The target is an NADPH-dependent FMN reductase from Actinomycetes.

Target sequence: MGHHGTISRTTLVIGNPRPGSRTRAVAEELARALVSQTGRHDATTHVIDLAEHASELVDASGGHRDRYAIPADVEVVIVATPVYKSSFTGLLKLFLDQLPPGGLARVVAVPVSVSASLAHKLVADLHLRPVLAELGASLPVPSLLVEEAELGAVPELAREWAGRYAPVVAATVAALRQPAEATAV

Starting minibinder sequence: SLSYRESSRALAAFIRRVARERGLSEEEVFEQIAEILARKARALGFDFVSLGGDAPYVDPKGRLNFLLVDRKGKKRTFSIALSEFRRRR

Here is the predicted structure of the unmutated complex.
């Protein structure tokens, strides 16, 4: 792993309707593995557990959006959601719908899902990745899709994922730091 | 980037076509895609854990293609023809 890219700022967005979820635990384990592989010693992980902001998310006035805003200096956003049947949660959709056009420009997004079955996690990923791409995110690596039966193995899954894909994430973060000439029209 | 957005549009167009031709909602088409992929992977003993990084695409034969990835990072493409979708039950 002779990579020189580093990651300093990671944010977790947790779409589970209850706080402190198993979905959050998976996202935290992935973030730990990612930062362990490619992070600076002073890297930080910020957590937005959307269940803690449900009333603010549905508030039509929008006056409290700063309480769950993604930090402006974010480099990597891990977007984690449970899946029961066919898609990511309505809570996560409310959050994503509030982001401005291009709100994830220059950000690497890594989707994470937890579901009862393999088929259901595929469907959730089919719905979520296009939304993140439309918001401007870079999605250079496969998602971490976890079945409920695999929850006991998540530390190993996250470590294997990070060993394979963290260098790609870090390299993409480095490329996105470059001045606008990298996106010349 | 551009290739992901273009492939996402092709996927959406394919899904709408299947929905129209089979009398399904788009949600039902997504469910059948997942069921078909899981079945094809199981038949080959391919224990995939994710979609690959590349977006799904439609090939010149009109089949929808997915790159799937296993725990070891091994990749395999699975194709679904329109004929494989079932009508509304």
């Amino acid at each position: 792993m002779g990579h020189h890219g580093t990651i300093s700022r990671t944010t977790l967005v947790i779409g589970n309707p209850r706080p402190g979820s198993r979905t959050r635990a998976v996202a935290e384990e992935l973030a730990r593995a990612l930062v362990s592989q490619t992070g600076r010693h002073d890297a930080t992980t910020h957590v937005i557990d959307l269940a803690e902001h449900a009333s603010e998310l549905v508030d039509a006035s929008g006056g409290h959006r700063d309480r769950y805003a993604i930090p402006a200096d974010v480099e990597v956003v891990i977007v984690a959601t449970p899946v029961y049947k066919s898609s990511f949660t309505g809570l996560l959709k409310l959050f994503l719908d509030q982001l401005p056009p291009g709100g994830l420009a220059r950000v690497v997004a890594v989707p994470v899902s937890v579901s009862a079955s393999l088929a259901h996690k595929l469907v959730a990923d089919l719905h979520l990745r296009p939304v993140l791409a439309e918001l401007g995110a870079s999605l250079p690596v496969p998602s971490l899709l976890v079945e409920e039966a695999e929850l006991g193995a998540v530390p190993e899954l996250a470590r294997e994922w990070a060993g394979r894909y963290a260098p790609v994430v870090a390299a993409t973060v480095a490329a996105l730091r470059q001045p606008a000439e990298a996106t010349a029209v | 980037s551009l290739s992901y957005r273009e492939s996402s549009r092709a996927l959406a167009a394919f899904i709408r076509r299947v929905a129209r031709e089979r009398g399904l909602s788009e949600e039902e088409v997504f469910e059948q895609i997942a069921e078909i992929l899981a079945r094809k992977a199981r038949a080959l003993g391919f224990d995939f854990v994710s979609l690959g990084g590349d977006a799904p695409y439609v090939d010149p034969k009109g089949r929808l293609n997915f790159l799937l990835v296993d725990r070891k990072g091994k990749k395999r493409t699975f194709s679904i023809a329109l004929s494989e979708f079932r009508r509304r039950r």

All structures here, and the effects of every sequence change, are computed rather than measured.

The complex formed by the target and the binder bearing A34G+G53S is likely tighter than with the starting design. In the binder's second helix, A34 rests against target A119, whereas glycine only grazes A119 and V123. In a binder loop, G53 merely skims the target, but the serine that replaces it packs against target P140 and V141. A small side chain may fill a gap beside this target loop, although the two replacements arrive together and neither can be given the credit. This mutant becomes the current lead.

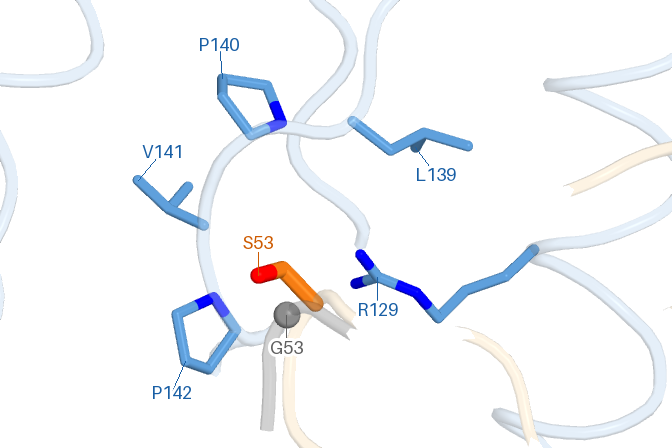
G53S beside target R129 and L139 to P142, with the old side chain in gray, the new one in orange and target residues in blue. Dashes in these pictures mark polar contacts in a single prediction; a bond that most other predictions lack is treated as absent in the text.

In the F48P mutant, predicted recognition of the target is better. Binder F48, in the loop before the first strand, has no stable contact in the current lead, while proline settles against target L118. Its compact, nonpolar ring suits a leucine partner and may also stiffen the loop. P48 is carried forward.

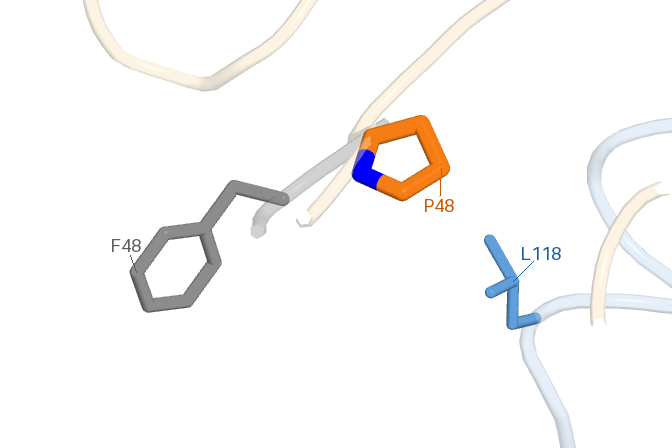
F48P near target L118, with the old binder superimposed on the new pose.

For R5E+L51E, the predicted consequence for complex formation is a large loss. Binder R5, in the first helix, lies against target A133 and forms a salt bridge with E134; glutamate puts a like charge there and hardly makes contact. Binder L51, in the first strand, packs against target L122, D125 and L126, but E51 instead pairs with target R164 and hydrogen-bonds to Y165. The whole binder shifts, gaining backbone hydrogen bonds to target S143 and L145 while losing side-chain packing on V123, V141 and L145. The new polar bonds apparently cannot repay what is lost, and the mutant is discarded.

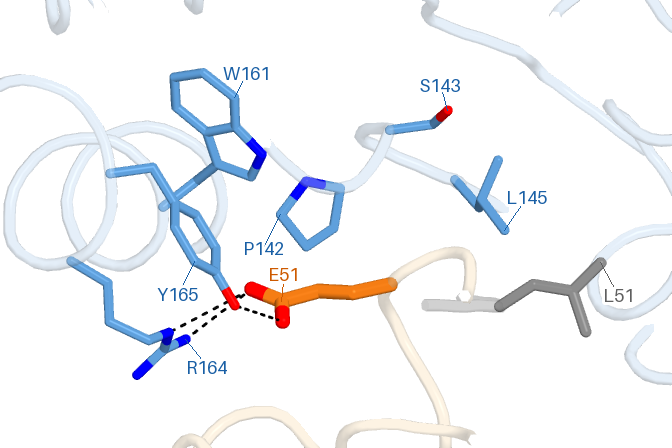
L51E with target P142, S143, L145, W161, R164 and Y165, the old binder superimposed on the new pose.

Against the current lead, the F30W mutant loses on predicted affinity. Both aromatic rings, projecting from the binder's second helix, pack against target V123, L126 and H127, and binder L68 even gains a contact with target L122. The contacts do not explain the loss. The current lead keeps F30.

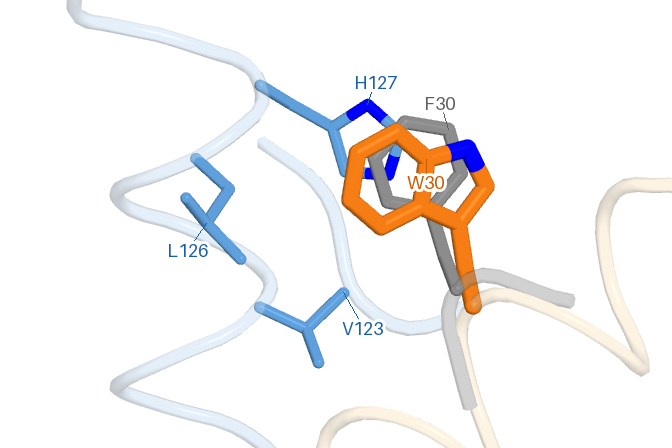
F30W against target V123, L126 and H127.

With R5T+S53Y, modelled binding is weakened relative to the current lead. Threonine is short and uncharged, and binder position 5 loses both its packing on target A133 and its salt bridge to E134. Binder Y53 spreads over target P140, V141 and P142, where serine now reaches only V141. Either the wider coverage fails to offset the missing charge pair or the bulky ring has a cost of its own. Neither replacement is kept.

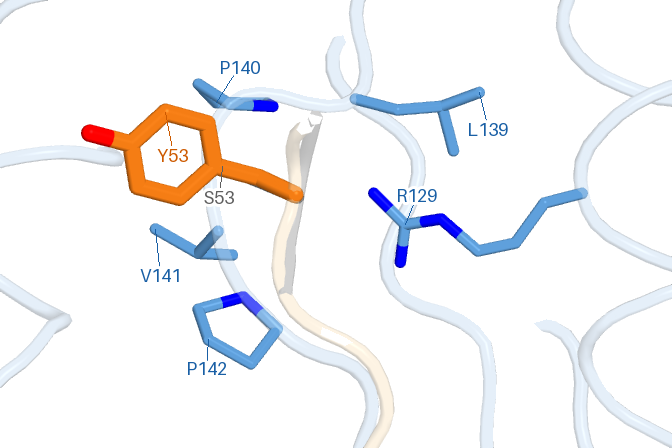
S53Y beside target R129 and L139 to P142.

When introduced into this binder, Y4F is expected to impair binding. Y4, in the first helix, packs against target R129, P130 and A133 and hydrogen-bonds to R129. Phenylalanine preserves the packing but lacks the hydroxyl, which points to the hydrogen bond as a useful part of the interface. Y4 stays.

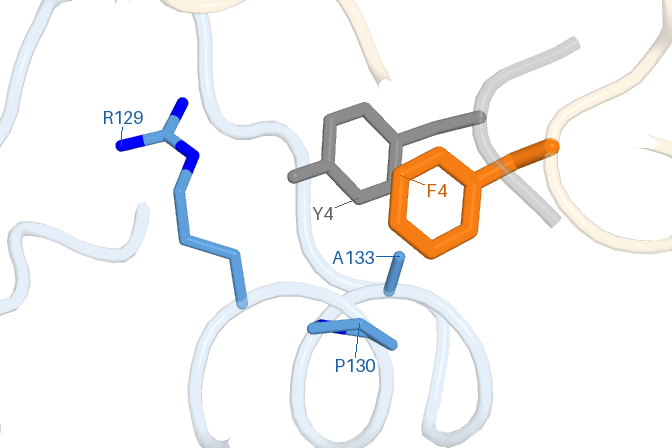
Y4F against target R129, P130 and A133.

The complex with the P56R mutant is likely much looser than with the current lead. Both proline and arginine reach target L126 from this binder loop, but the mutant loses the packing of binder L51 on target L122. That small difference hardly accounts for so large an effect. Plausibly, proline holds the loop in shape, and a flexible, charged side chain is a poor partner for leucine. P56 is retained.

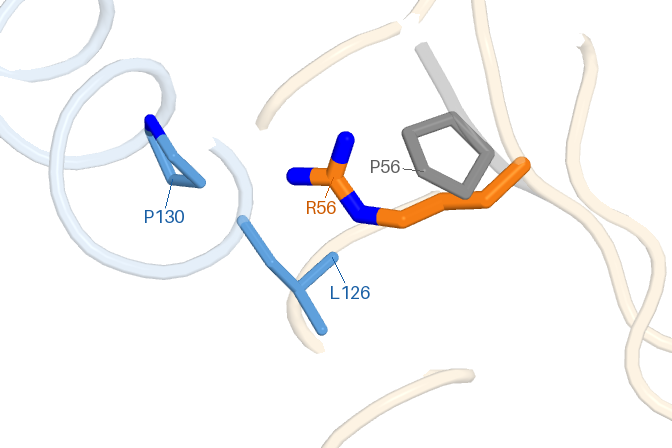
P56R near target L126 and P130.

In the Y4A mutant, predicted recognition of the target is poorer. Alanine only brushes target A133, giving up both the hydrogen bond to R129 and the packing on R129 and P130. Together with Y4F, this suggests that the site favors a ring carrying a polar tip, and the current lead is unchanged.

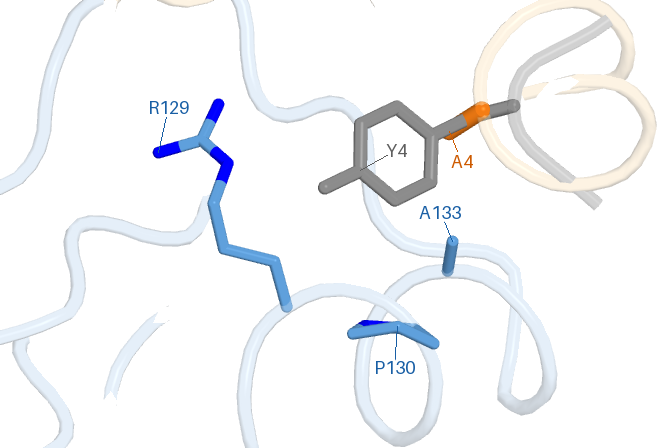
Y4A near target R129, P130 and A133.

For E27R+E35Q+L51F, the prediction is essentially no difference in complex formation. Binder positions 27 and 35, in the second helix, only graze target K85 and A119, respectively, before and after replacement. Binder F51 covers target L122, D125 and L126 just as leucine does, so this site seems to accept another hydrophobic side chain. Binder R5 gains a hydrogen bond to the backbone of target E134, and binder V69 meets target P142, without net benefit. The mutant is not adopted.

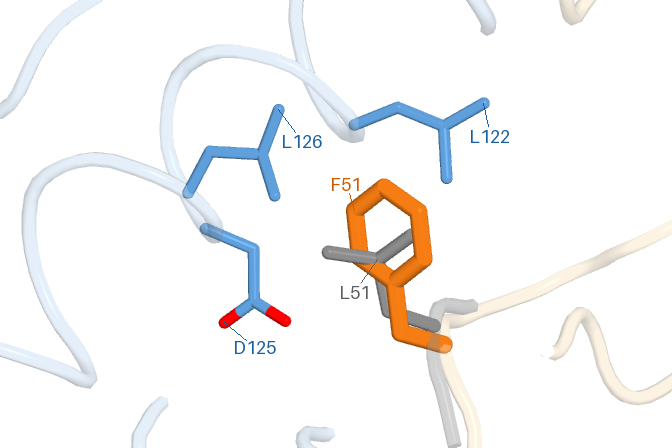
L51F against target L122, D125 and L126.

Against the current lead, the E31Q+E35F+L37M mutant roughly ties on predicted affinity. All three replacements lie in the binder's second helix. Q31 remains marginal to target S86, F35 now packs on target A119, and M37 takes over leucine's contact with target L122. Elsewhere, binder S50 and the L51 backbone gain hydrogen bonds to target D125 and binder L68 reaches target L122, but binder F66 leaves target L126. Gains and losses may cancel, and the current lead stands.

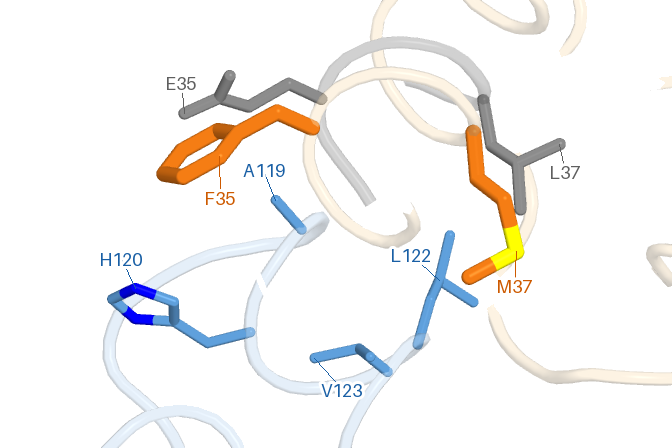
L37M and E35F beside target A119, H120, L122 and V123.

With F66L, modelled binding is improved relative to the current lead. Leucine, in the binder's third strand, keeps phenylalanine's contact with target L126. Binder L11 and I33 now also pack on L126 and binder S50 hydrogen-bonds to target D125, although binder L51 loses target L122. The smaller side chain probably lets its neighbors close around L126. This mutant becomes the current lead.

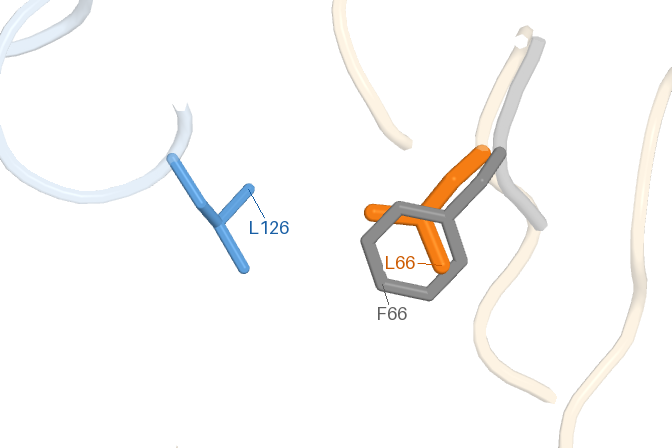
F66L against target L126.

When introduced into this binder, F30W+N65H is expected to have little or no effect on binding. Binder W30 again occupies phenylalanine's place on target V123, L126 and H127, while position 65, in the third strand, makes no lasting contact as either residue. Binder R5 gains a salt bridge with target E134, and binder I33 loses target L126. The earlier penalty for tryptophan is not apparent, but both the background and the accompanying replacement differ. The pair is set aside.

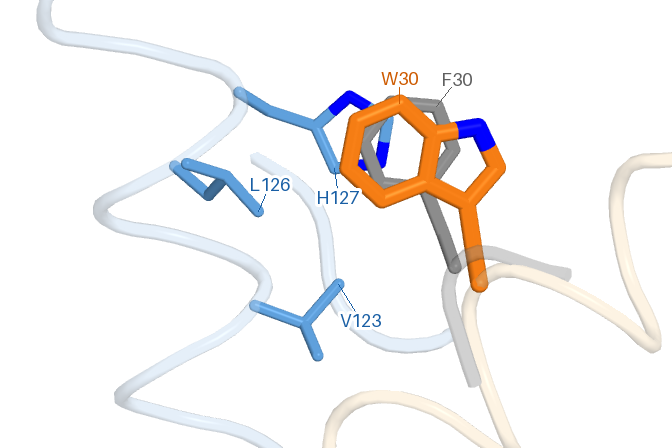
F30W with target V123, L126 and H127.

The complex with the L11I+R71Y mutant is likely looser than with the current lead. In the binder's first helix, isoleucine scarcely reaches target L126, on which leucine packs. Binder R71, in a loop, forms salt bridges with target E156 and E160 and lies along L157; tyrosine gives these up and makes only a backbone hydrogen bond to target R164. Binder V69 also loses target P142. Poorer hydrophobic fit and lost charge pairing could each contribute, and both replacements are dropped.

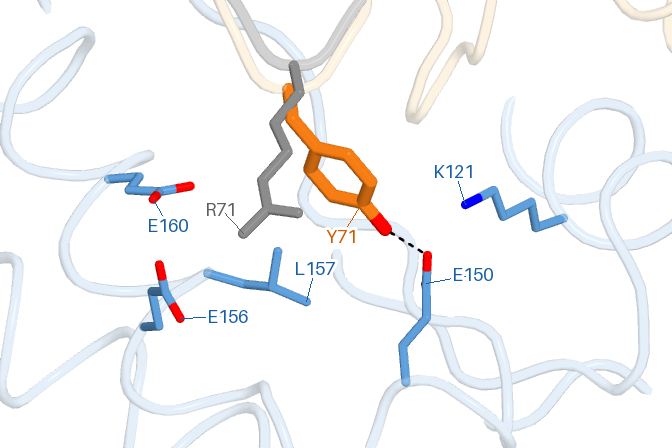
R71Y among target K121, E150, E156, L157 and E160.

In the R5S+L66M mutant, predicted recognition of the target is poorer. Binder R5 packs against target E134 in the current lead, and serine is too short to do more than graze it. Binder M66 still touches target L126, but binder S50 loses its hydrogen bond to target D125, and binder R71 loses its salt bridge to target E160 while gaining one to E150. Every mutant so far lacking R5 fares worse, though each carries a second replacement. R5 and L66 remain.

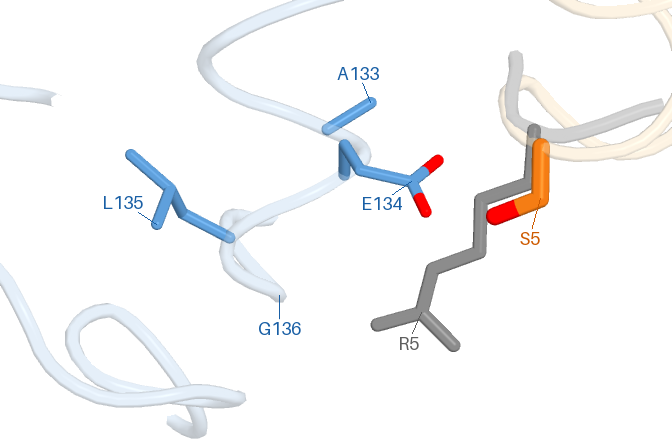
R5S near target A133, E134, L135 and G136.

For F30W+R42K+L44A, the predicted consequence for complex formation is a gain. Binder W30 packs on target V123, L126 and H127, as F30 does. Positions 42 and 44, farther along the same binder helix, have no persistent target contact before or after. As with F30W+N65H, binder R5 gains its salt bridge to target E134 and binder I33 loses target L126, so the contacts do not explain the different outcome. The replacements at 42 and 44 may act indirectly through the binder's fold. All three are carried forward.

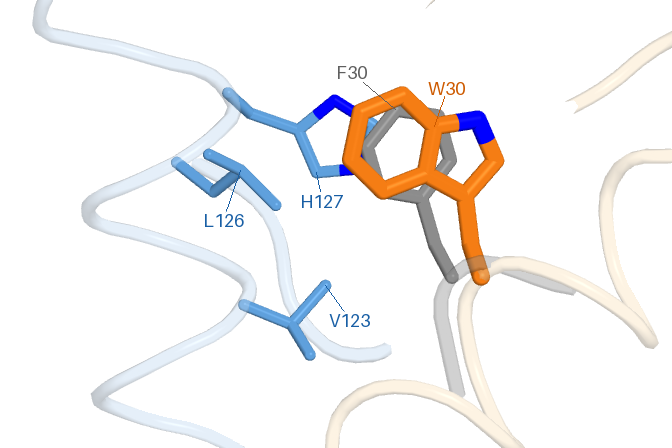
F30W beside target V123, L126 and H127.

This mutant is the best design overall. It carries F30W+A34G+R42K+L44A+F48P+G53S+F66L, has a confidently modelled interface, and is predicted to bind far better than the starting design.

Final sequence: SLSYRESSRALAAFIRRVARERGLSEEEVWEQIGEILARKAKAAGFDPVSLGSDAPYVDPKGRLNLLLVDRKGKKRTFSIALSEFRRRR

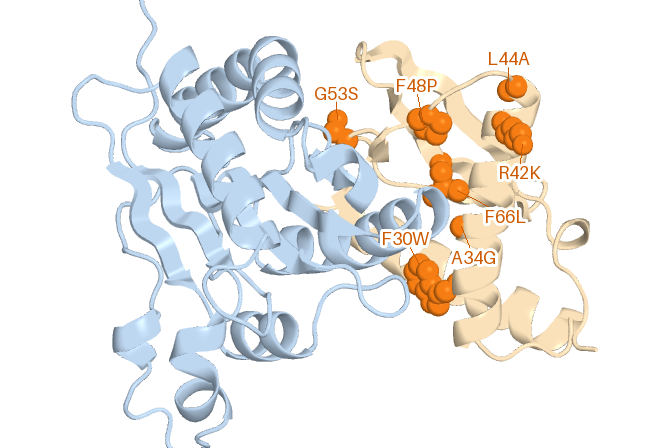
The final complex, with the target in pale blue, the binder in pale orange and side chains that differ from the start as orange spheres.

The predictions favor a binder that surrounds target L126 with nonpolar side chains: leucine at 11, leucine or phenylalanine at 51, proline at 56, leucine rather than phenylalanine at 66, and an aromatic ring at 30, where the merit of tryptophan depends on context. The hydrophobic surface continues with binder L37 and L68 on target L122, and binder A38 and P48 on target L118. Binder S53 and V69 cover target V141 and P142.

Around this core, the favored polar contacts are binder Y4 with target R129, binder S50 with target D125 and the S143 backbone, and binder R5 and R71 with target E134 and E160, respectively. The evidence for both arginines comes only from combined replacements. The predictions argue against removing them, against taking the hydroxyl from Y4, and most strongly against the mutants that put a charge at 51 or 56. Extra contacts alone, such as those of a large ring at 35 or 53, are no assurance of a better design.